The target is a bacterial AbiV family abortive infection protein, or possibly one domain of it: MKDNNFDEINKVLSAGSSFTIKTTEEFNKCINHILQLIKDSCFLYKVGSYGTSTFLSITIIEEVAKVHMGLYVKNIELKTKDFLKNHVSKQKIATNYTILLGKRLNEAIGVDRIKNIMKLANEKRLTQIREEALYCDVKDNNLQTPSDMIDKKFAREILLFAIESFDDNLVGHSEHSYKISDITDKIFEEIAKKF

The starting design is an 80-residue minibinder: QLDGLQITAEQRDEIAKRKGSFEPGKMAIFETKKHKLFQEFYARLVEARKAGKLTEEVADEILDDYNAKVIKVAAEVRAQ

Predicted starting complex, target first:
Amino acid sequence: MKDNNFDEINKVLSAGSSFTIKTTEEFNKCINHILQLIKDSCFLYKVGSYGTSTFLSITIIEEVAKVHMGLYVKNIELKTKDFLKNHVSKQKIATNYTILLGKRLNEAIGVDRIKNIMKLANEKRLTQIREEALYCDVKDNNLQTPSDMIDKKFAREILLFAIESFDDNLVGHSEHSYKISDITDKIFEEIAKKF
Amino acid sequence: QLDGLQITAEQRDEIAKRKGSFEPGKMAIFETKKHKLFQEFYARLVEARKAGKLTEEVADEILDDYNAKVIKVAAEVRAQ
Repeated sequence: MKDNNFDEINKVLSAGSSFTIKTTEEFNKCINHILQLIKDSCFLYKVGSYGTSTFLSITIIEEVAKVHMGLYVKNIELKTKDFLKNHVSKQKIATNYTILLGKRLNEAIGVDRIKNIMKLANEKRLTQIREEALYCDVKDNNLQTPSDMIDKKFAREILLFAIESFDDNLVGHSEHSYKISDITDKIFEEIAKKF
Repeated sequence: QLDGLQITAEQRDEIAKRKGSFEPGKMAIFETKKHKLFQEFYARLVEARKAGKLTEEVADEILDDYNAKVIKVAAEVRAQ
């Protein structure tokens, strides 16, 4: 069986316009967008909507990758918007090992759980989870819902990971992103505390 | 490139402190080197794409190389 996301990326790179971030104002708009996604995922997690919270947390990870790549794209030669439509590529880029350099995520969920999320991205399982987190499906003649597939523990882990990926990859590229990190730090602390 | 390093050295040290990643004065050095490595990673993807050689295996190799270099740089910066 051939499951090659980069073969699909090669086909798509022949077509679209590139995603670029040309100004600090454009970057800050993207930061505000991601902050809203973090707030929304946090709210859904807190009210027990673990599937939808997980979907948004994986979406946050992908948006972090897209914005990060957008800072370095300077031309139309590689049509990065088409490349960045691939969920697996974005998930791999934003789940990079630099997240392990800090201590707070390790203290909150443990290194084995951090590595598990990285493994899920590398094994293309995280993109399957993204779909399972939002949609009902029938597998092996059994109806599955997001509530069947996603528990509180995983929703918490992926949200904290998403906030850490945002912090590791994007905070510091503008004064606004640094100020926004005060808000995302409070959200991280709130979600990280024991339940 | 944006003026992507617009925050102060003090603000960068505060980020590093809350993450537990680097001693004071080292976060800015690490970020500068990491950003350069990321630019190289992106350039390698572009080059492979232009050559018609960008496969999943090649992209994974390019990403793995980037990650290895960043971790090595982090260790070097911490040792200084």

The site on the target includes an acidic patch (Asp167, Asp168, Asp185), a neighboring surface around Gly172 and Tyr178, a largely nonpolar stretch (Met69, Tyr72, Val73, Leu78), and a helix bearing Lys92, Thr98 and Leu101. The binder meets it with three helices and an N-terminal loop. All structures here are modelled, and every gain, loss or tie is a calculated estimate rather than a measurement. Each step makes one swap in the binder and is compared with the parent, the best design up to that point.

Step 1, Thr55Asp, is predicted to be neutral. Binder Thr55 sits in the loop before helix 3 and only grazes target Phe6 and Asn10, while aspartate makes no lasting contact. The position seems to contribute little, and the parent keeps threonine.

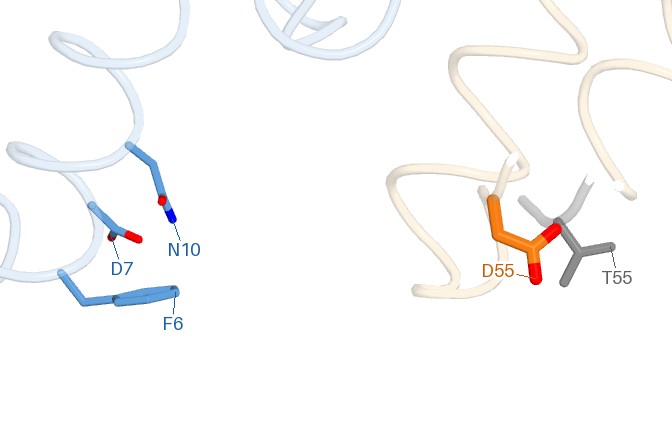
Thr55Asp near target Phe6, Asp7 and Asn10, with the old side chain gray, the new one orange and target residues blue. These views use one predicted model apiece and draw its polar contacts as dashes; the discussion ignores those that don't recur across predictions.

In step 2, Arg18Thr is strongly disfavored by the calculation. From helix 1, the arginine forms a hydrogen bond to target Ser181 and a salt bridge with Asp185. The threonine variant cannot be placed reliably on the target, so its contacts are unknown. A short, uncharged side chain probably cannot replace that link to the acidic patch.

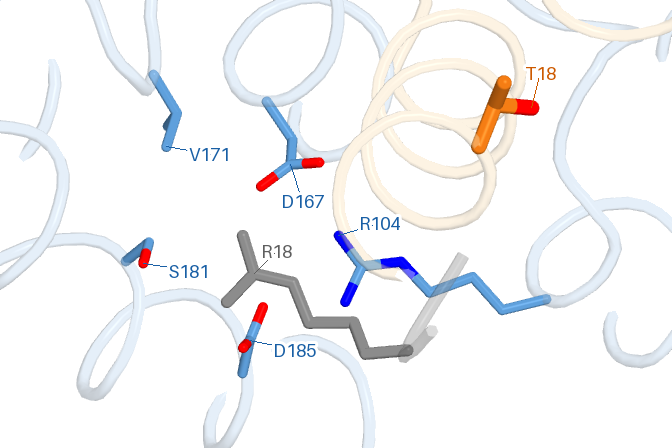
Arg18Thr laid onto the parent's pose, with target Asp167, Ser181 and Asp185.

Step 3 tries Arg18Lys, which performs about as well as the parent in silico. Lysine gives up the hydrogen bond to target Ser181 but keeps the salt bridge with Asp185 and adds one with Asp182. Together with step 2, this suggests that reach and positive charge matter more here than arginine's particular shape. The swap is not carried forward.

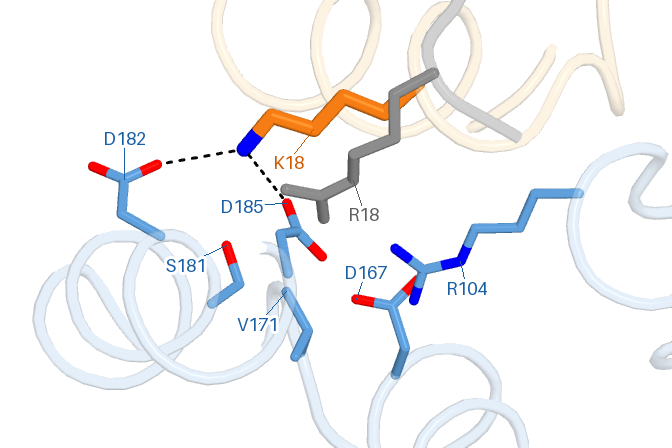
Arg18Lys among target Ser181, Asp182 and Asp185.

Glu31Tyr, in step 4, is predicted to be deleterious. Binder Glu31, on helix 2, has no persistent contact with the target, yet the tyrosine variant yields no trustworthy model of the complex. The contacts do not explain the loss, and glutamate stays.

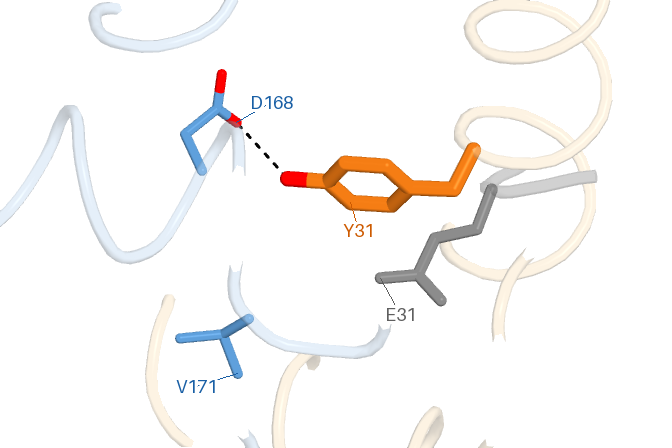
Glu31Tyr with target Asp168 and Val171.

With Lys19Glu in step 5, the design is predicted to bind far more weakly. Binder Lys19, on helix 1, forms salt bridges with target Asp167 and Asp168, and its backbone hydrogen-bonds to that of target Lys103. No dependable pose emerges for the variant. The likely cause is charge reversal, which would bring a carboxylate up against two others.

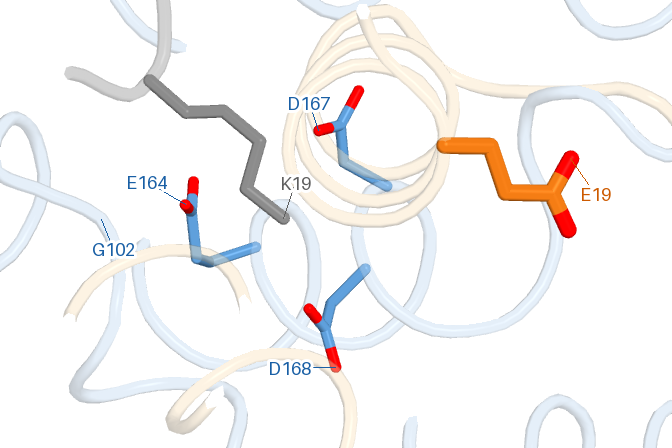
Lys19Glu laid onto the parent's pose, with target Glu164, Asp167 and Asp168.

Step 6 tries Lys19Arg, and this outperforms the parent in silico. Arginine retains both salt bridges and the backbone bond to target Lys103. It also lies against target Asp167 and hydrogen-bonds to its backbone, while a further backbone bond forms with target Arg104. The flat guanidinium group offers hydrogen bonds over a broader edge than lysine's amine, which may suit this patch. The Arg19 design becomes the parent.

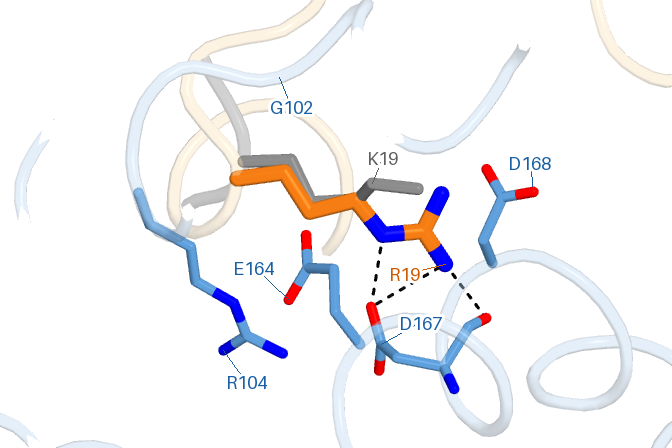
Lys19Arg beside target Arg104, Asp167 and Asp168.

In step 7, the calculation disfavors Asp60Tyr. In the parent, this helix 3 aspartate only brushes target Lys92. Tyrosine hydrogen-bonds to target Asn86 and rests against Val88, Lys92 and Lys124, but elsewhere binder Arg19 loses its backbone bond to target Arg104, and binder Phe30 leaves target Leu101. Those losses, or the removal of a negative charge near two lysines, may outweigh the added contact.

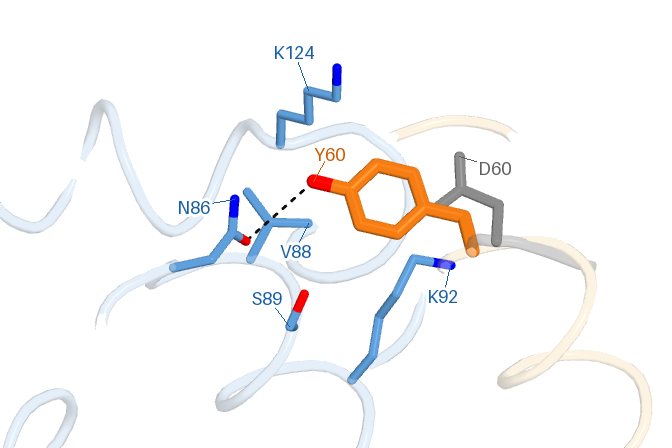
Asp60Tyr with the parent laid onto the new pose, showing target Asn86, Val88, Lys92 and Lys124.

Ala74Tyr, the swap in step 8, underperforms in silico. Either side chain touches target Leu101 from helix 3, but with tyrosine the binder shifts. Its Phe30 moves from target Leu101 to Thr98, and its Val70 loses contact with Thr98. The ring seems too large for the original fit, and alanine is retained.

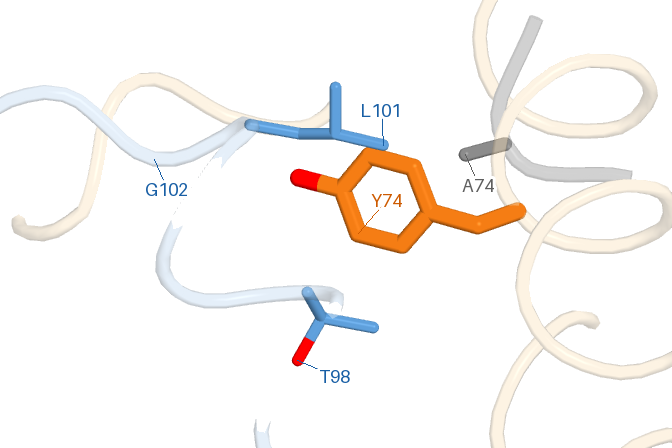
Ala74Tyr next to target Thr98, Leu101 and Gly102.

Step 9 makes Tyr42Ser, and weaker binding is predicted. The helix 2 tyrosine covers target Met69 and Val73, whereas serine just reaches Tyr72. The cost probably comes from uncovering nonpolar surface that a small polar side chain cannot bury.

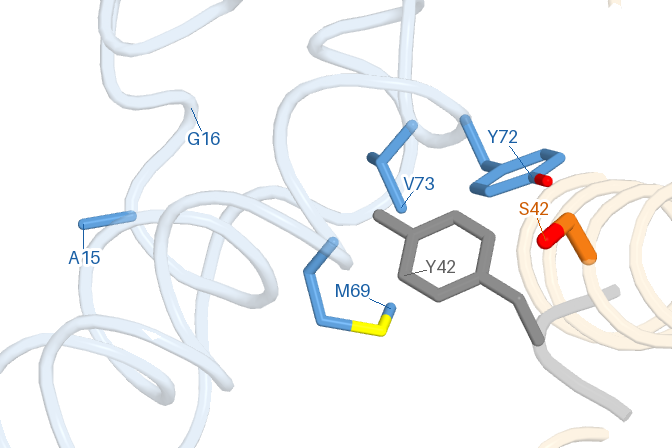
Tyr42Ser facing target Met69, Tyr72 and Val73.

In step 10, Arg49Lys leaves the prediction essentially unchanged. The helix 2 arginine lies along target Leu13 and Ser14 and hydrogen-bonds to the serine. Lysine still touches Leu13 and bonds instead to the backbone of target Asn10. One long, basic side chain appears to stand in for the other, and the parent keeps Arg49.

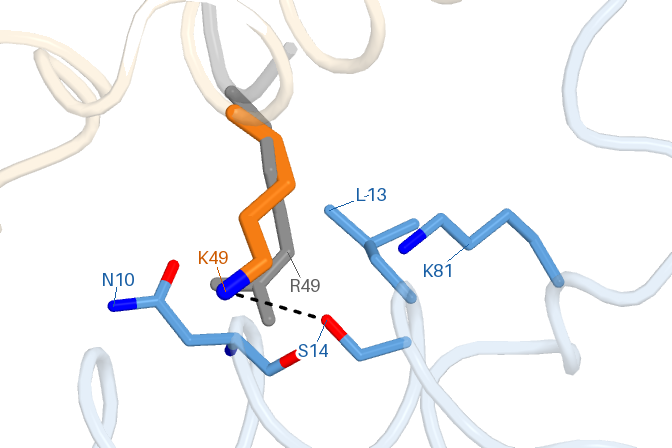
Arg49Lys alongside target Asn10, Leu13 and Ser14.

Step 11, Lys50Trp, is predicted to be highly deleterious. This helix 2 lysine leans on target Leu78, while tryptophan makes only glancing contact with Val12. Binder Arg49 also loses target Leu13, and binder Lys34 its hydrogen bond to the backbone of target Asp168. The rigid indole apparently finds no pocket and disturbs the wider interface.

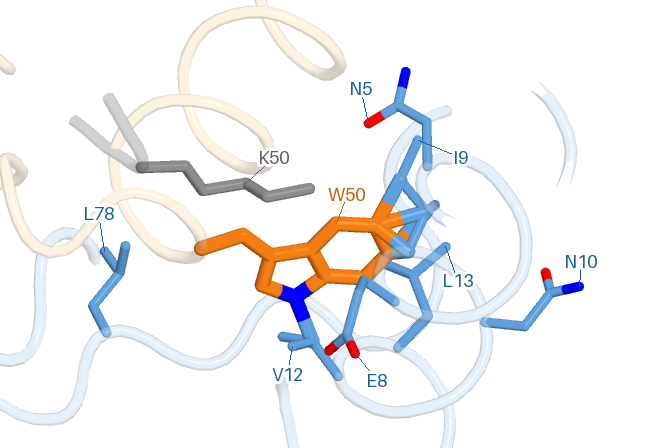
Lys50Trp with target Val12, Leu13 and Leu78.

Ile7Leu, in step 12, underperforms by a wide margin in silico. From the N-terminal loop, both isomers contact target Gly172 and Tyr178, and leucine also reaches Glu175. Farther away, some contacts form and others break, including the bonds from binder Arg19 and Lys34 to the backbones of target Arg104 and Asp168, respectively. Isoleucine's branching near the backbone may help seat the binder, but the local contacts do not account for so large a drop.

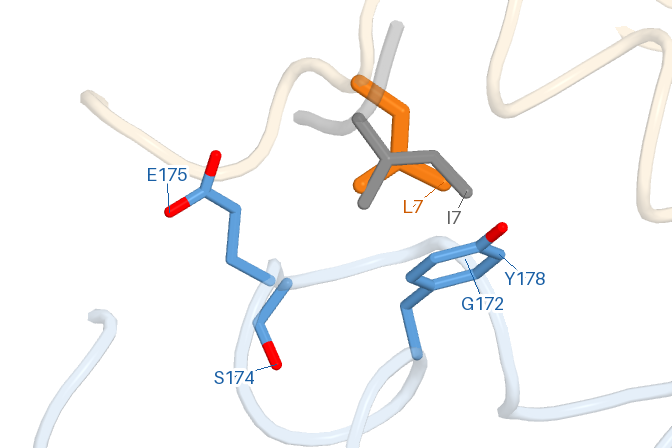
Ile7Leu against target Gly172, Glu175 and Tyr178.

Step 13, Arg12Trp, is favored by the calculation. The helix 1 arginine scarcely meets target Gly172, whereas tryptophan settles against it. Glycine leaves its backbone exposed, which plausibly gives a flat ring a surface to lie on. Trp12 joins Arg19 in the new parent.

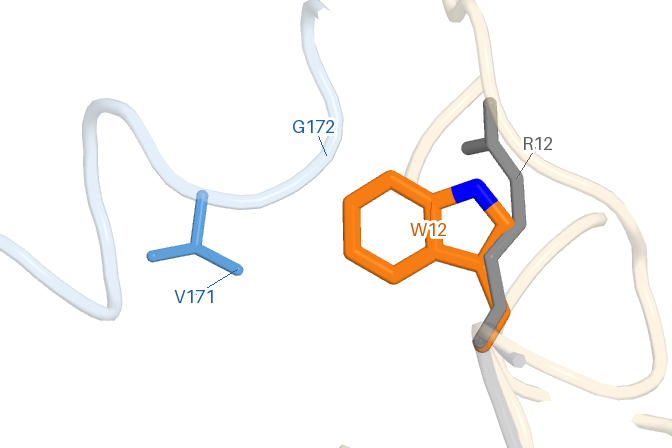
Arg12Trp by target Val171 and Gly172.

In step 14, the Gln11Trp variant is predicted to bind more weakly. Binder Gln11, also on helix 1, hydrogen-bonds to target Glu175 and touches Tyr178. Tryptophan contacts both but forfeits the hydrogen bond, and bonds from binder Gln6 to target Gly172 and from binder Glu14 to target Tyr178 disappear too. Extra bulk seems a poor trade for these polar links, and glutamine stays.

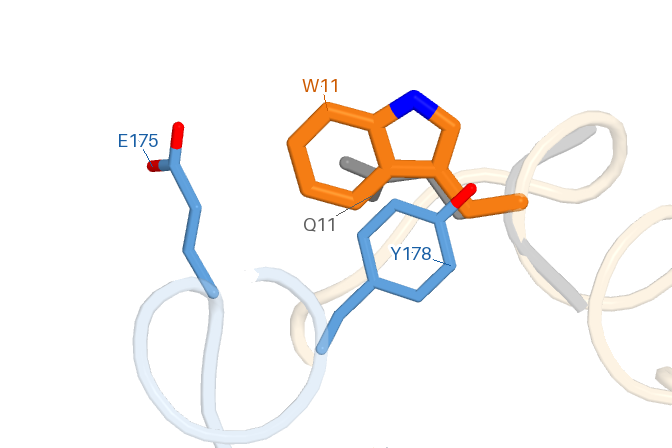
Gln11Trp with target Glu175 and Tyr178.

Phe38Thr, in step 15, is predicted to be beneficial. The helix 2 phenylalanine touches target His68, Met69, Tyr72 and Ile93, and threonine keeps only Tyr72. However, binder Tyr42 now meets target His68 and hydrogen-bonds to it, and binder Val46 reaches target Val73. Removing the ring may let the rest of the helix fit better. Thr38 is carried forward.

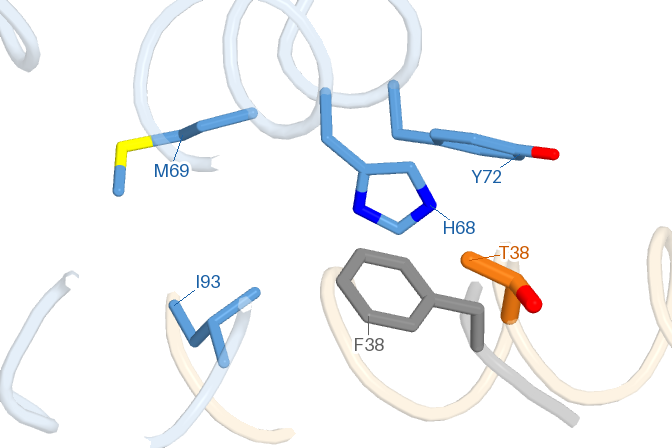
Phe38Thr opposite target His68, Met69, Tyr72 and Ile93.

Step 16 applies Arg18Lys to this newer parent, and the calculation shows no clear preference. Here the arginine pairs with target Asp167 and Asp185 but lies close to the positive charge of target Arg104. Lysine pairs with target Asp182 and Asp185. As in step 3, either long cation seems adequate, and Arg18 remains.

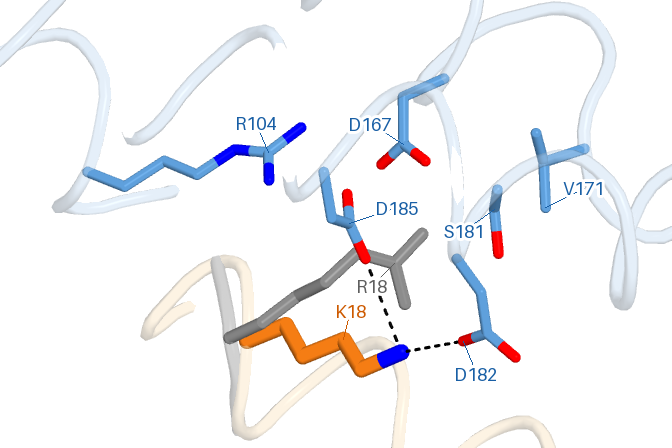
Arg18Lys among target Arg104, Asp167, Asp182 and Asp185.

The best design overall combines Arg12Trp, Lys19Arg and Phe38Thr, has a confidently modelled interface, and far outperforms the start in silico: QLDGLQITAEQWDEIAKRRGSFEPGKMAIFETKKHKLTQEFYARLVEARKAGKLTEEVADEILDDYNAKVIKVAAEVRAQ

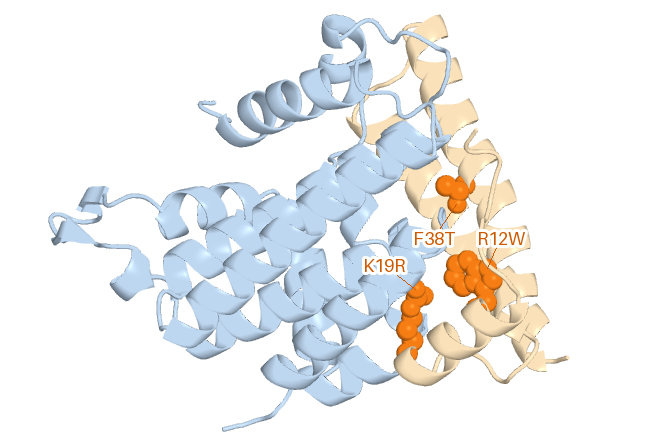
The whole final complex, with the target pale blue, the binder pale orange and the side chains that differ from the start as orange spheres.

Against this target, the predictions favor long, positive side chains at binder positions 18 and 19, facing the acidic patch. Arginine or lysine serves at 18, and arginine is preferred at 19. Around target Gly172, Glu175 and Tyr178, they favor isoleucine at binder position 7, a hydrogen-bonding glutamine at 11 and tryptophan at 12. Along target His68 to Val73, the preferred binder pairing is a compact threonine at 38 with a tyrosine at 42, and alanine suits position 74 against target Leu101. Binder positions 49 and 55 tolerate the swaps tried.

The calculations argue against a short, neutral residue at binder position 18, an acid at 19, loss of the ring at 42, and even the conservative change to leucine at 7. They also disfavor the large aromatics tried at 11, 31, 50, 60 and 74, so added bulk is best judged by its effect on the whole modelled interface.